Scientist: How does a binder grip a site where greasy side chains sit among charged ones and exposed loop backbone? The target is a metal-sulfur cluster assembly factor, and the binder is a nanobody.

Target sequence: MSPSALTKENVEDALTLVFDPEIHVDIVTMGLIYGVEILENKNVKVTMTMTTVACPYAPQLLKDVEEAVKEAGAHEVEIDVVFDPPWKPTPELRAMLGV

Starting nanobody: QVQLVESGGGLVQPGGSLRLSCAASGSTSPFLSSGWYRQAPGKQRELVAHINFLGRTKYADSVKGRFTISRDNAKNTVYLQMNSLKPEDTAVYYCNEIRVSDDYDDEDYLDFYSSWGQGTQVTVSS

Structure prediction before any mutation:
């Protein structure tokens, strides 16, 4: 489905199609997305984390995020990977895992 | 500590079938995902098939439609059914499993750990 407008909600929806390469759960359910900002000129900033600081799959994950956000209508995508606060699973992910 | 034991490899003619098994033991922590990887001489290890705790699967393009990954949760065993085998499928096949760490992580955080089997040889030759 083509996006009709560039909004935070539409970007977040697009990010549900991006999957963690190790456990193959979408990164929104994983709790990896800390923030989405719509900037001037349809640029978008995504603030996110990873489950570990030494993720060998980071380049592919970041490329997948960029592509999903561009498909939602973004012109340029800035990804800010942070580890503070440390990653914490969402209540949804905990329920799915039974922890 | 999870211990992974692969079985089911061997020599098979082109067009044949094999079923690989990866039995996990020694863990009480929740299962997250498992995959089969392969490495042929002179090549890098590549993902063949992956399955997660929700049953979602992913396949390498080169095996799509010929290989099927599945898991029997009760037996803690992951399978790779390999049909229509080709000489290009010749490799050592490794299973991998990712689980939640069982070190009393507090209620706010989780860690994962990865385990690998020792590998099983698959040879497709006439």
């Amino acid at each position: 489905m083509s996006p009709s407008a560039l909004t935070k909600e539409n970007v977040e929806d697009a990010l549900t199609l991006v999957f963690d390469p190790e456990i193959h759960v979408d990164i929104v359910t994983m709790g990896l997305i800390y923030g989405v900002e719509i900037l001037e000129n349809k640029n978008v900033k995504v603030t996110m984390t990873m489950t570990t600081v030494a993720c060998p799959y980071a380049p592919q994950l970041l490329k997948d995020v960029e592509e999903a956000v561009k498909e939602a209508g973004a012109h340029e995508v800035e990804i800010d990977v942070v580890f503070d606060p440390p990653w914490k699973p969402t209540p949804e992910l905990r329920a799915m895992l039974g922890v | 500590q999870v211990q992974l034991v692969e079985s089911g490899g061997g020599l098979v003619q082109p067009g044949g079938s094999l079923r690989l098994s990866c039995a996990a033991s020694g863990s009480t922590s929740p299962f997250l995902s498992s995959g089969w990887y392969r490495q042929a001489p002179g090549k890098q290890r590549e993902l063949v098939a992956h399955i997660n705790f929700l049953g979602r699967t992913k396949y390498a393009d080169s095996v799509k439609g010929r290989f099927t990954i599945s898991r029997d949760n009760a037996k803690n065993t992951v399978y790779l059914q390999m049909n229509s085998l080709k000489p290009e499928d010749t490799a050592v096949y490794y299973c991998n499993e990712i689980r939640v760490s069982d070190d009393y992580d507090d209620e706010d955080y989780l860690d994962f750990y990865s385990s690998w089997g020792q590998g099983t040889q698959v040879t497709v030759s006439s």

Colleague: It has to cover the nonpolar surface while finding partners for any polar groups it buries. Nothing here comes from an assay; all structures and effects on binding are model predictions. Numbering runs sequentially along each chain and follows no antibody scheme. Each round is compared with the baseline, the best design so far.

Scientist: How does L32N affect the nanobody's affinity for the target?

Colleague: Predicted affinity decreases. L32, in CDR1, rests against target I23 and L97. The variant has no reliable pose, but a polar amide is presumably a poor match for those hydrocarbon side chains. The baseline stays.

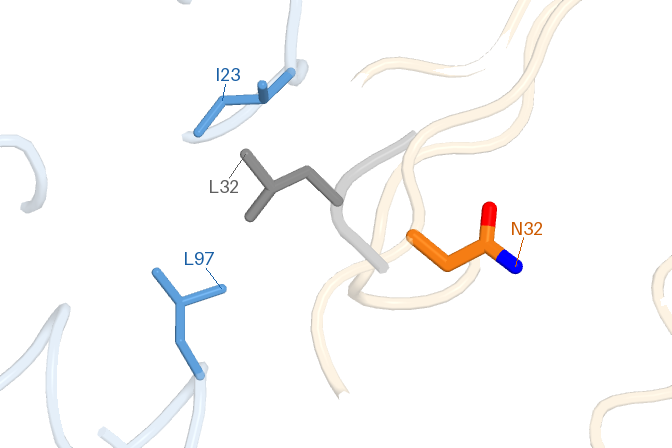
L32N overlaid on the baseline pose near target I23 and L97, with the old side chain gray, the new one orange and target residues blue. Here and below, any dashes link polar atoms that lie close in one sampled model; the discussion ignores those that don't recur across predictions.

Scientist: What's the likely effect of L54F+T57Y?

Colleague: Likely a loss in binding. In CDR2, L54 touches target M96, while T57 only grazes target H24. The larger rings may be hard to accommodate, but the variant cannot be placed with confidence, and neither replacement can be blamed alone.

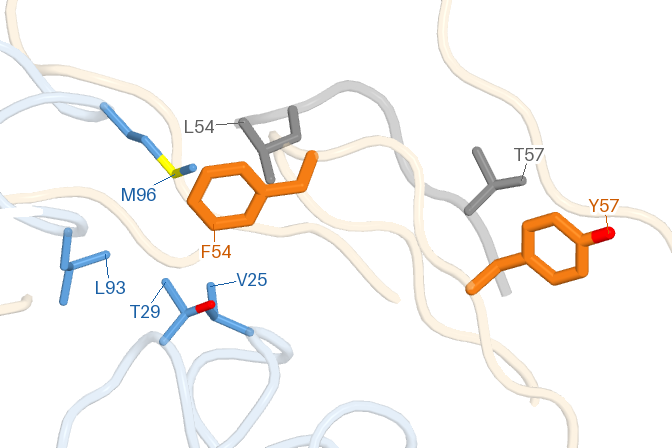
L54F+T57Y with target V25, T29, L93 and M96.

Scientist: Is the F53Y variant a weaker or stronger partner?

Colleague: Weaker, the model suggests. F53 in CDR2 lies against a nonpolar patch of target V25, M96 and L97. Tyrosine's contacts are uncertain, but it adds only a hydroxyl, which may be costly to bury there.

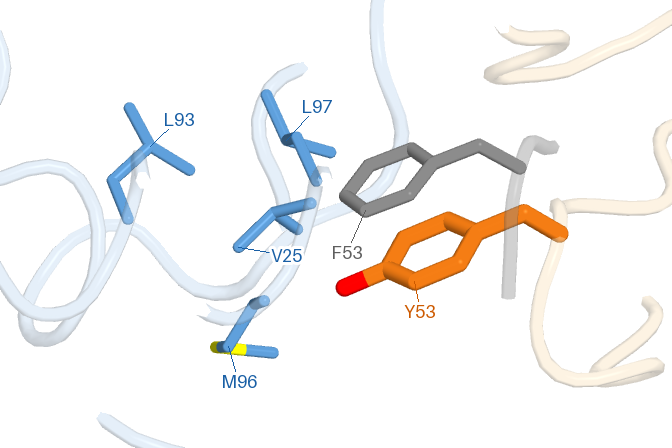
F53Y with target V25, L93, M96 and L97.

Scientist: Tighter or looser binding after L110R?

Colleague: Looser, by prediction. L110 in CDR3 contacts target P89 and V99. No dependable pose emerges with arginine, though I infer that these nonpolar neighbours offer its charge little in exchange for lost water.

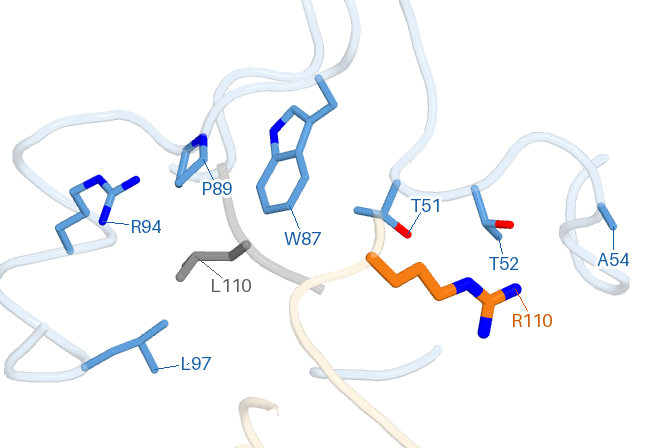
L110R overlaid on the baseline pose, with target residues including W87, P89, R94 and L97.

Scientist: Would E107P+F112W help or hurt the interaction?

Colleague: Help, according to the model. In CDR3, W112 keeps phenylalanine's packing against target I23, T51 and W87 and adds a hydrogen bond to target E22, something its indole NH makes possible. P107 barely reaches the target and loses E107's backbone hydrogen bond to target R94, but binder Y109 now makes one.

Binder H50 also gains a hydrogen bond to target H24, while Y109 loses packing against target W87 and K88, and L110 against target V99. The tryptophan is a plausible cause of the gain, but it is not tested separately. Both replacements enter the baseline.

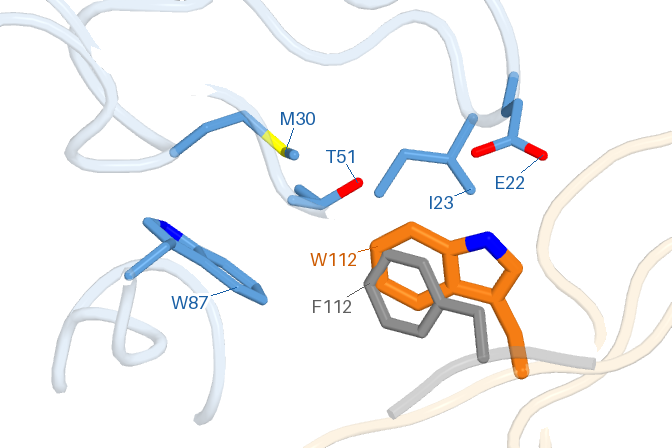
F112W with target E22, I23, M30, T51 and W87.

Scientist: Would Y109D+W112L disrupt binding?

Colleague: Yes, binding is predicted to suffer, so the baseline holds. The new contacts are unclear. Leucine cannot supply W112's hydrogen bond to target E22 and offers less packing surface. Binder Y109's bond to target R94 involves backbone, so aspartate's part is harder to judge.

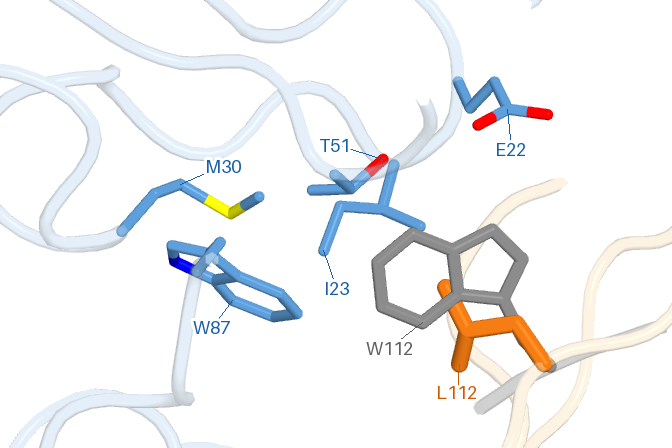
W112L overlaid on the baseline pose, with target E22, I23, M30, T51 and W87.

Scientist: What does N52Y+D108Y do to affinity?

Colleague: It has no discernible effect on predicted affinity. In CDR2, Y52 exchanges asparagine's hydrogen bonds to the backbone of target I23 and H24 for packing along target E22, I23 and H24. In CDR3, Y108 still touches target K88 but gives up the salt bridge.

Binder R56 gains contact with target H24 as H50 loses its hold there, and binder L54 leaves target M96. Gains and losses may cancel. Neither replacement is kept.

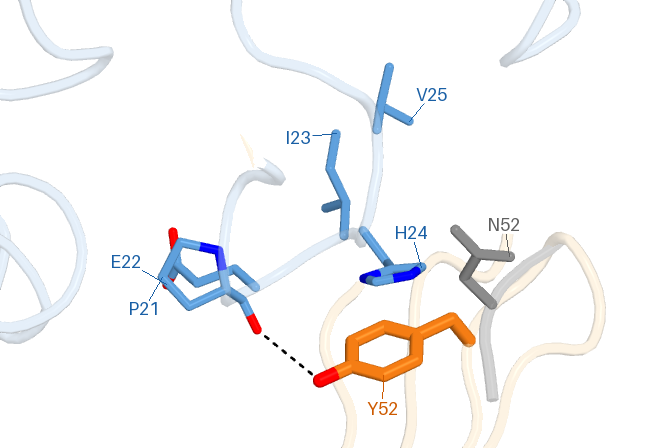
N52Y with target P21 through V25.

Scientist: What should we expect from L32H+L110V?

Colleague: Likely a large loss in binding. In this baseline, L32 meets target I23 and L97, and L110 meets target P89, L93 and L97. Without a trustworthy pose, I can only suggest that histidine is too polar, valine too short, or both.

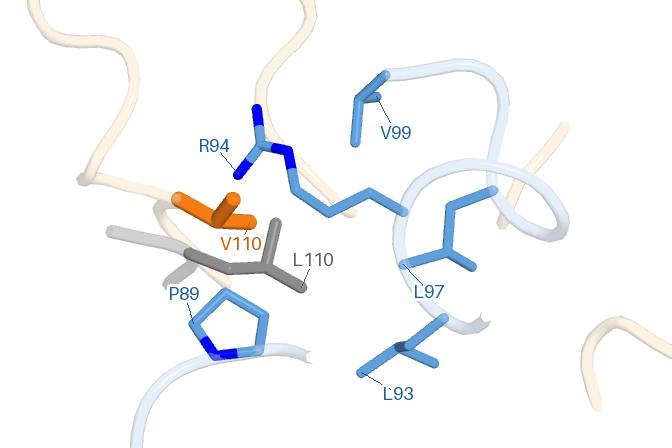
L110V overlaid on the baseline pose, with target P89, L93, R94, L97 and V99.

Scientist: Does L32Q make a weaker or stronger partner?

Colleague: Much weaker in the prediction, with no clear binding arrangement. Like asparagine, glutamine puts an amide where leucine meets target I23 and L97. Both lengths of amide fare badly, which points to polarity as the trouble.

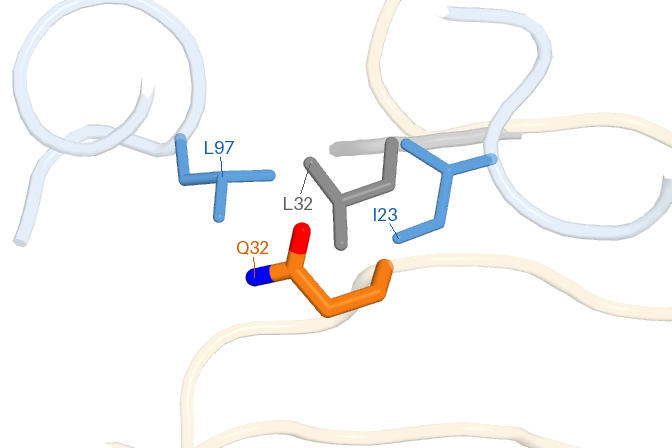
L32Q with target I23 and L97.

Scientist: Is binding tighter or looser with P30Y?

Colleague: Far looser, as modelled. P30 in CDR1 only brushes target L97 and V99, and the variant's placement is uncertain, so the contacts don't explain this. Proline may shape the loop, or tyrosine may lack room.

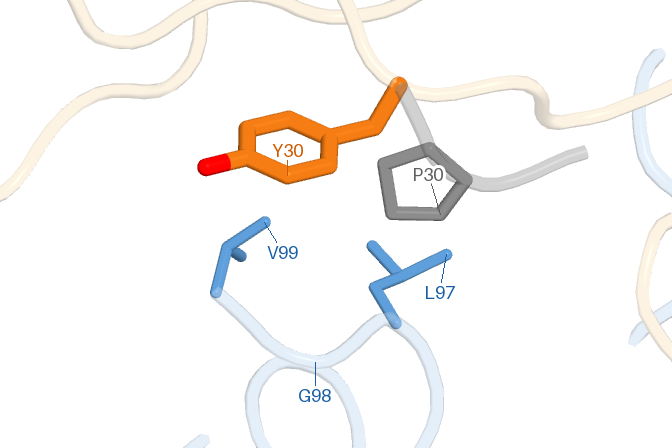
P30Y with target L97, G98 and V99.

Scientist: Does P30L+L32I help or hurt?

Colleague: It is predicted to hurt, and no convincing pose results. Isoleucine preserves the nonpolar character facing target I23 and L97, though it branches differently. The previous round makes me suspect the loss of proline, but this pair cannot settle that.

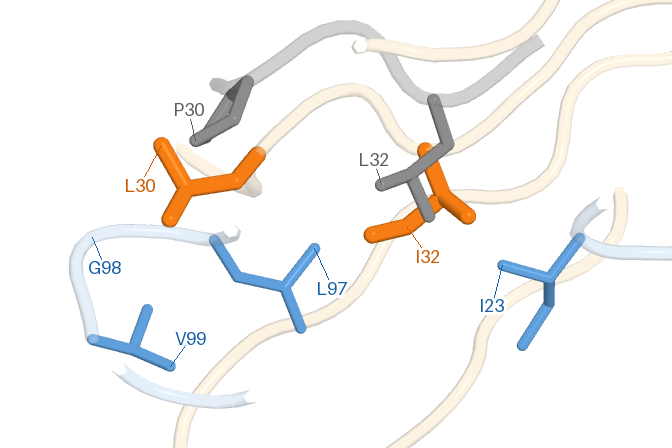
P30L+L32I with target I23, L97, G98 and V99.

Scientist: Would F53V+W112R disrupt the interaction?

Colleague: Yes, severely, the model indicates. Two aromatic side chains go at once: F53 from target V25, M96 and L97, and W112 from target I23, T51 and W87. Arginine could in principle pair with target E22, but no reliable pose supports that. Lost packing is a reasonable explanation.

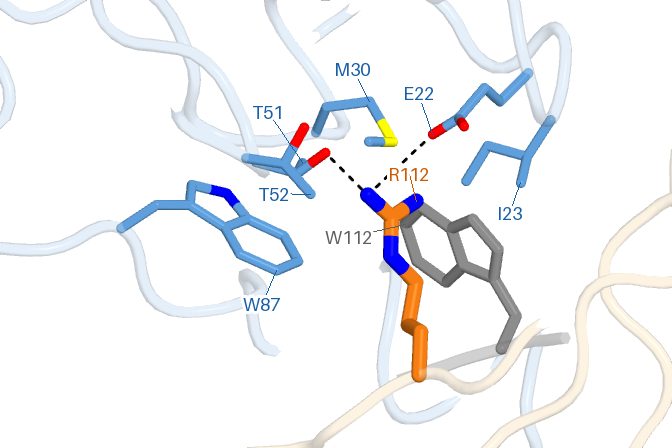
W112R with target residues including E22, I23, T51 and W87.

Scientist: How does affinity respond to F53I+P107D?

Colleague: Computed affinity decreases, and the new contacts are unresolved. Isoleucine is nonpolar but may not span target V25, M96 and L97 as the ring does. P107 hardly touches target P89 and R94, though aspartate could loosen CDR3. The baseline is unchanged.

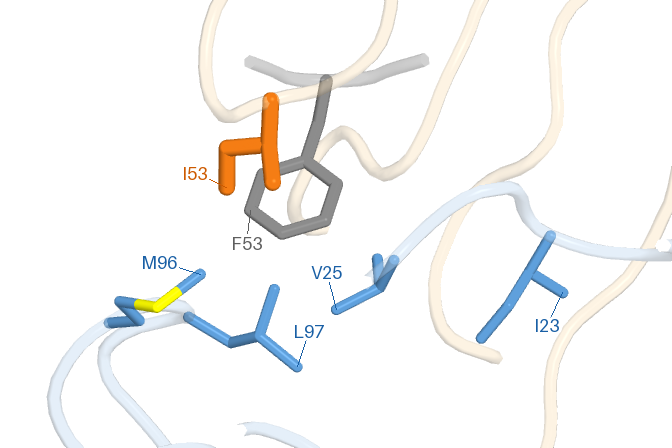
F53I with target I23, V25, M96 and L97.

Scientist: What's the likely effect of L32I+I98W?

Colleague: Likely a large gain in binding. In CDR3, I98 simply rests against target E22, whereas W98 covers both E22 and I23 and hydrogen bonds to E22's backbone. I32 keeps target I23 but lets go of L97.

The surroundings shift too. Binder S33 moves its hydrogen bond from the backbone of target E22 to that of I23, framework Y37 bonds to target H24, and binder H50 reaches target F19. Binder N52 loses its bond to target I23 and its packing against H24. Tryptophan's broad ring and hydrogen bond donor seem well suited to this loop, although neither replacement is tested alone. Both join the baseline.

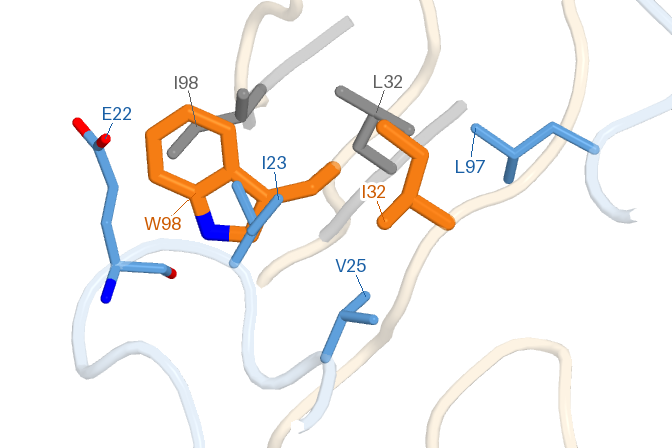
L32I+I98W with target E22, I23, V25 and L97.

Scientist: Is the S33Y+L54F variant a weaker or stronger partner?

Colleague: Far weaker, it appears from the model, so the pair is dropped. Little S33 bonds to the backbone of target I23, and L54 now touches target T29. Rings might crowd either spot, though no firm pose shows this. L54F has appeared in two losing pairs, which is suggestive but not proof.

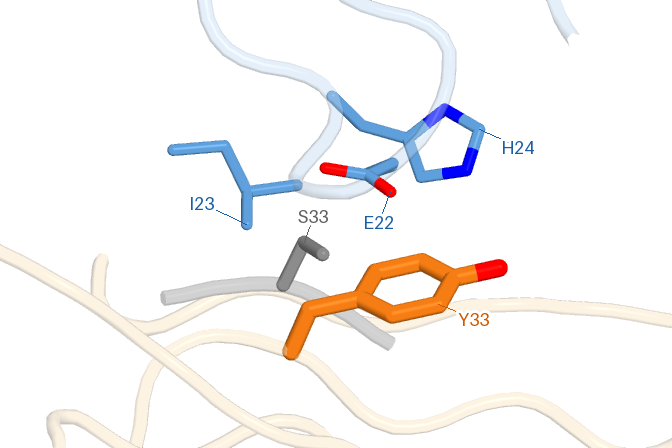
S33Y with target E22, I23 and H24.

Scientist: Tighter or looser after R56E?

Colleague: Tighter, by prediction, and it becomes the baseline. R56 in CDR2 lies against target F19 and forms a salt bridge with target D26. E56 touches both but puts its negative charge near D26's. That would ordinarily be unfavorable, so the contacts don't account for the gain.

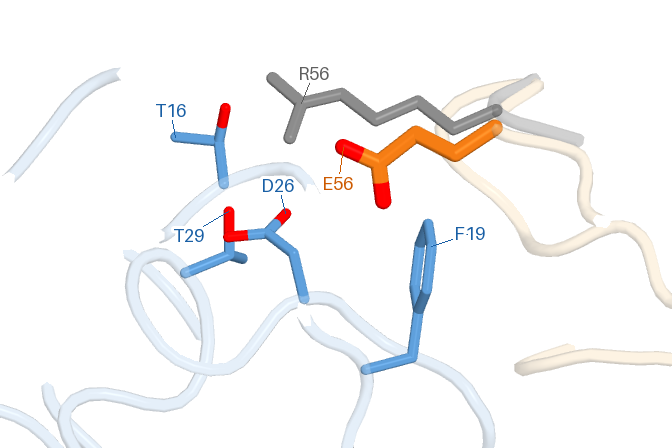
R56E with target T16, F19, D26 and T29.

Scientist: Which design comes out best overall?

Colleague: The one carrying L32I+R56E+I98W+E107P+F112W. Its predicted binding is far better than the starting design's, with moderate confidence in the interface.

Final nanobody: QVQLVESGGGLVQPGGSLRLSCAASGSTSPFISSGWYRQAPGKQRELVAHINFLGETKYADSVKGRFTISRDNAKNTVYLQMNSLKPEDTAVYYCNEWRVSDDYDDPDYLDWYSSWGQGTQVTVSS

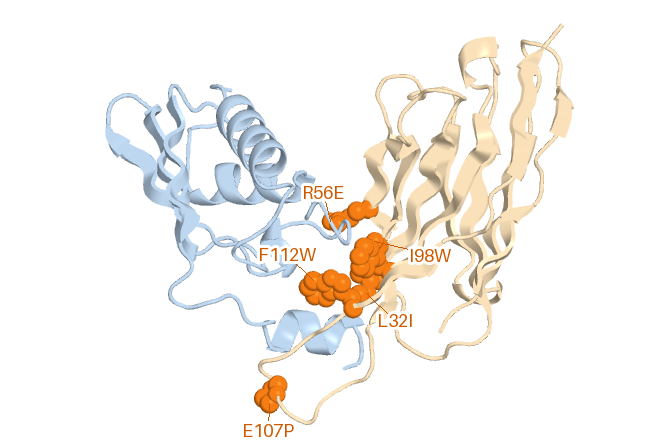
The whole final complex, with the target pale blue, the binder pale orange and side chains that differ from the start as orange spheres.

Scientist: So what does this target want from a binder?

Colleague: The predictions favor packing combined with hydrogen bonds around the target loop of E22, I23 and H24. Binder tryptophans at 98 and 112 supply both, though each arrives with another replacement, and binder S33, Y37, H50 and N52 add polar partners. For the nonpolar surface, they favor leucine or isoleucine at binder position 32, phenylalanine at 53 and leucine at 110. They also prefer proline at 30 and glutamate over arginine at 56, for reasons the contacts leave open.

They argue against amides at 32, tyrosine at 30 or 53 and arginine at 110. On the weaker evidence of paired replacements, they also discourage shrinking F53, putting leucine or arginine at 112, and placing bulky rings at 33 or 54.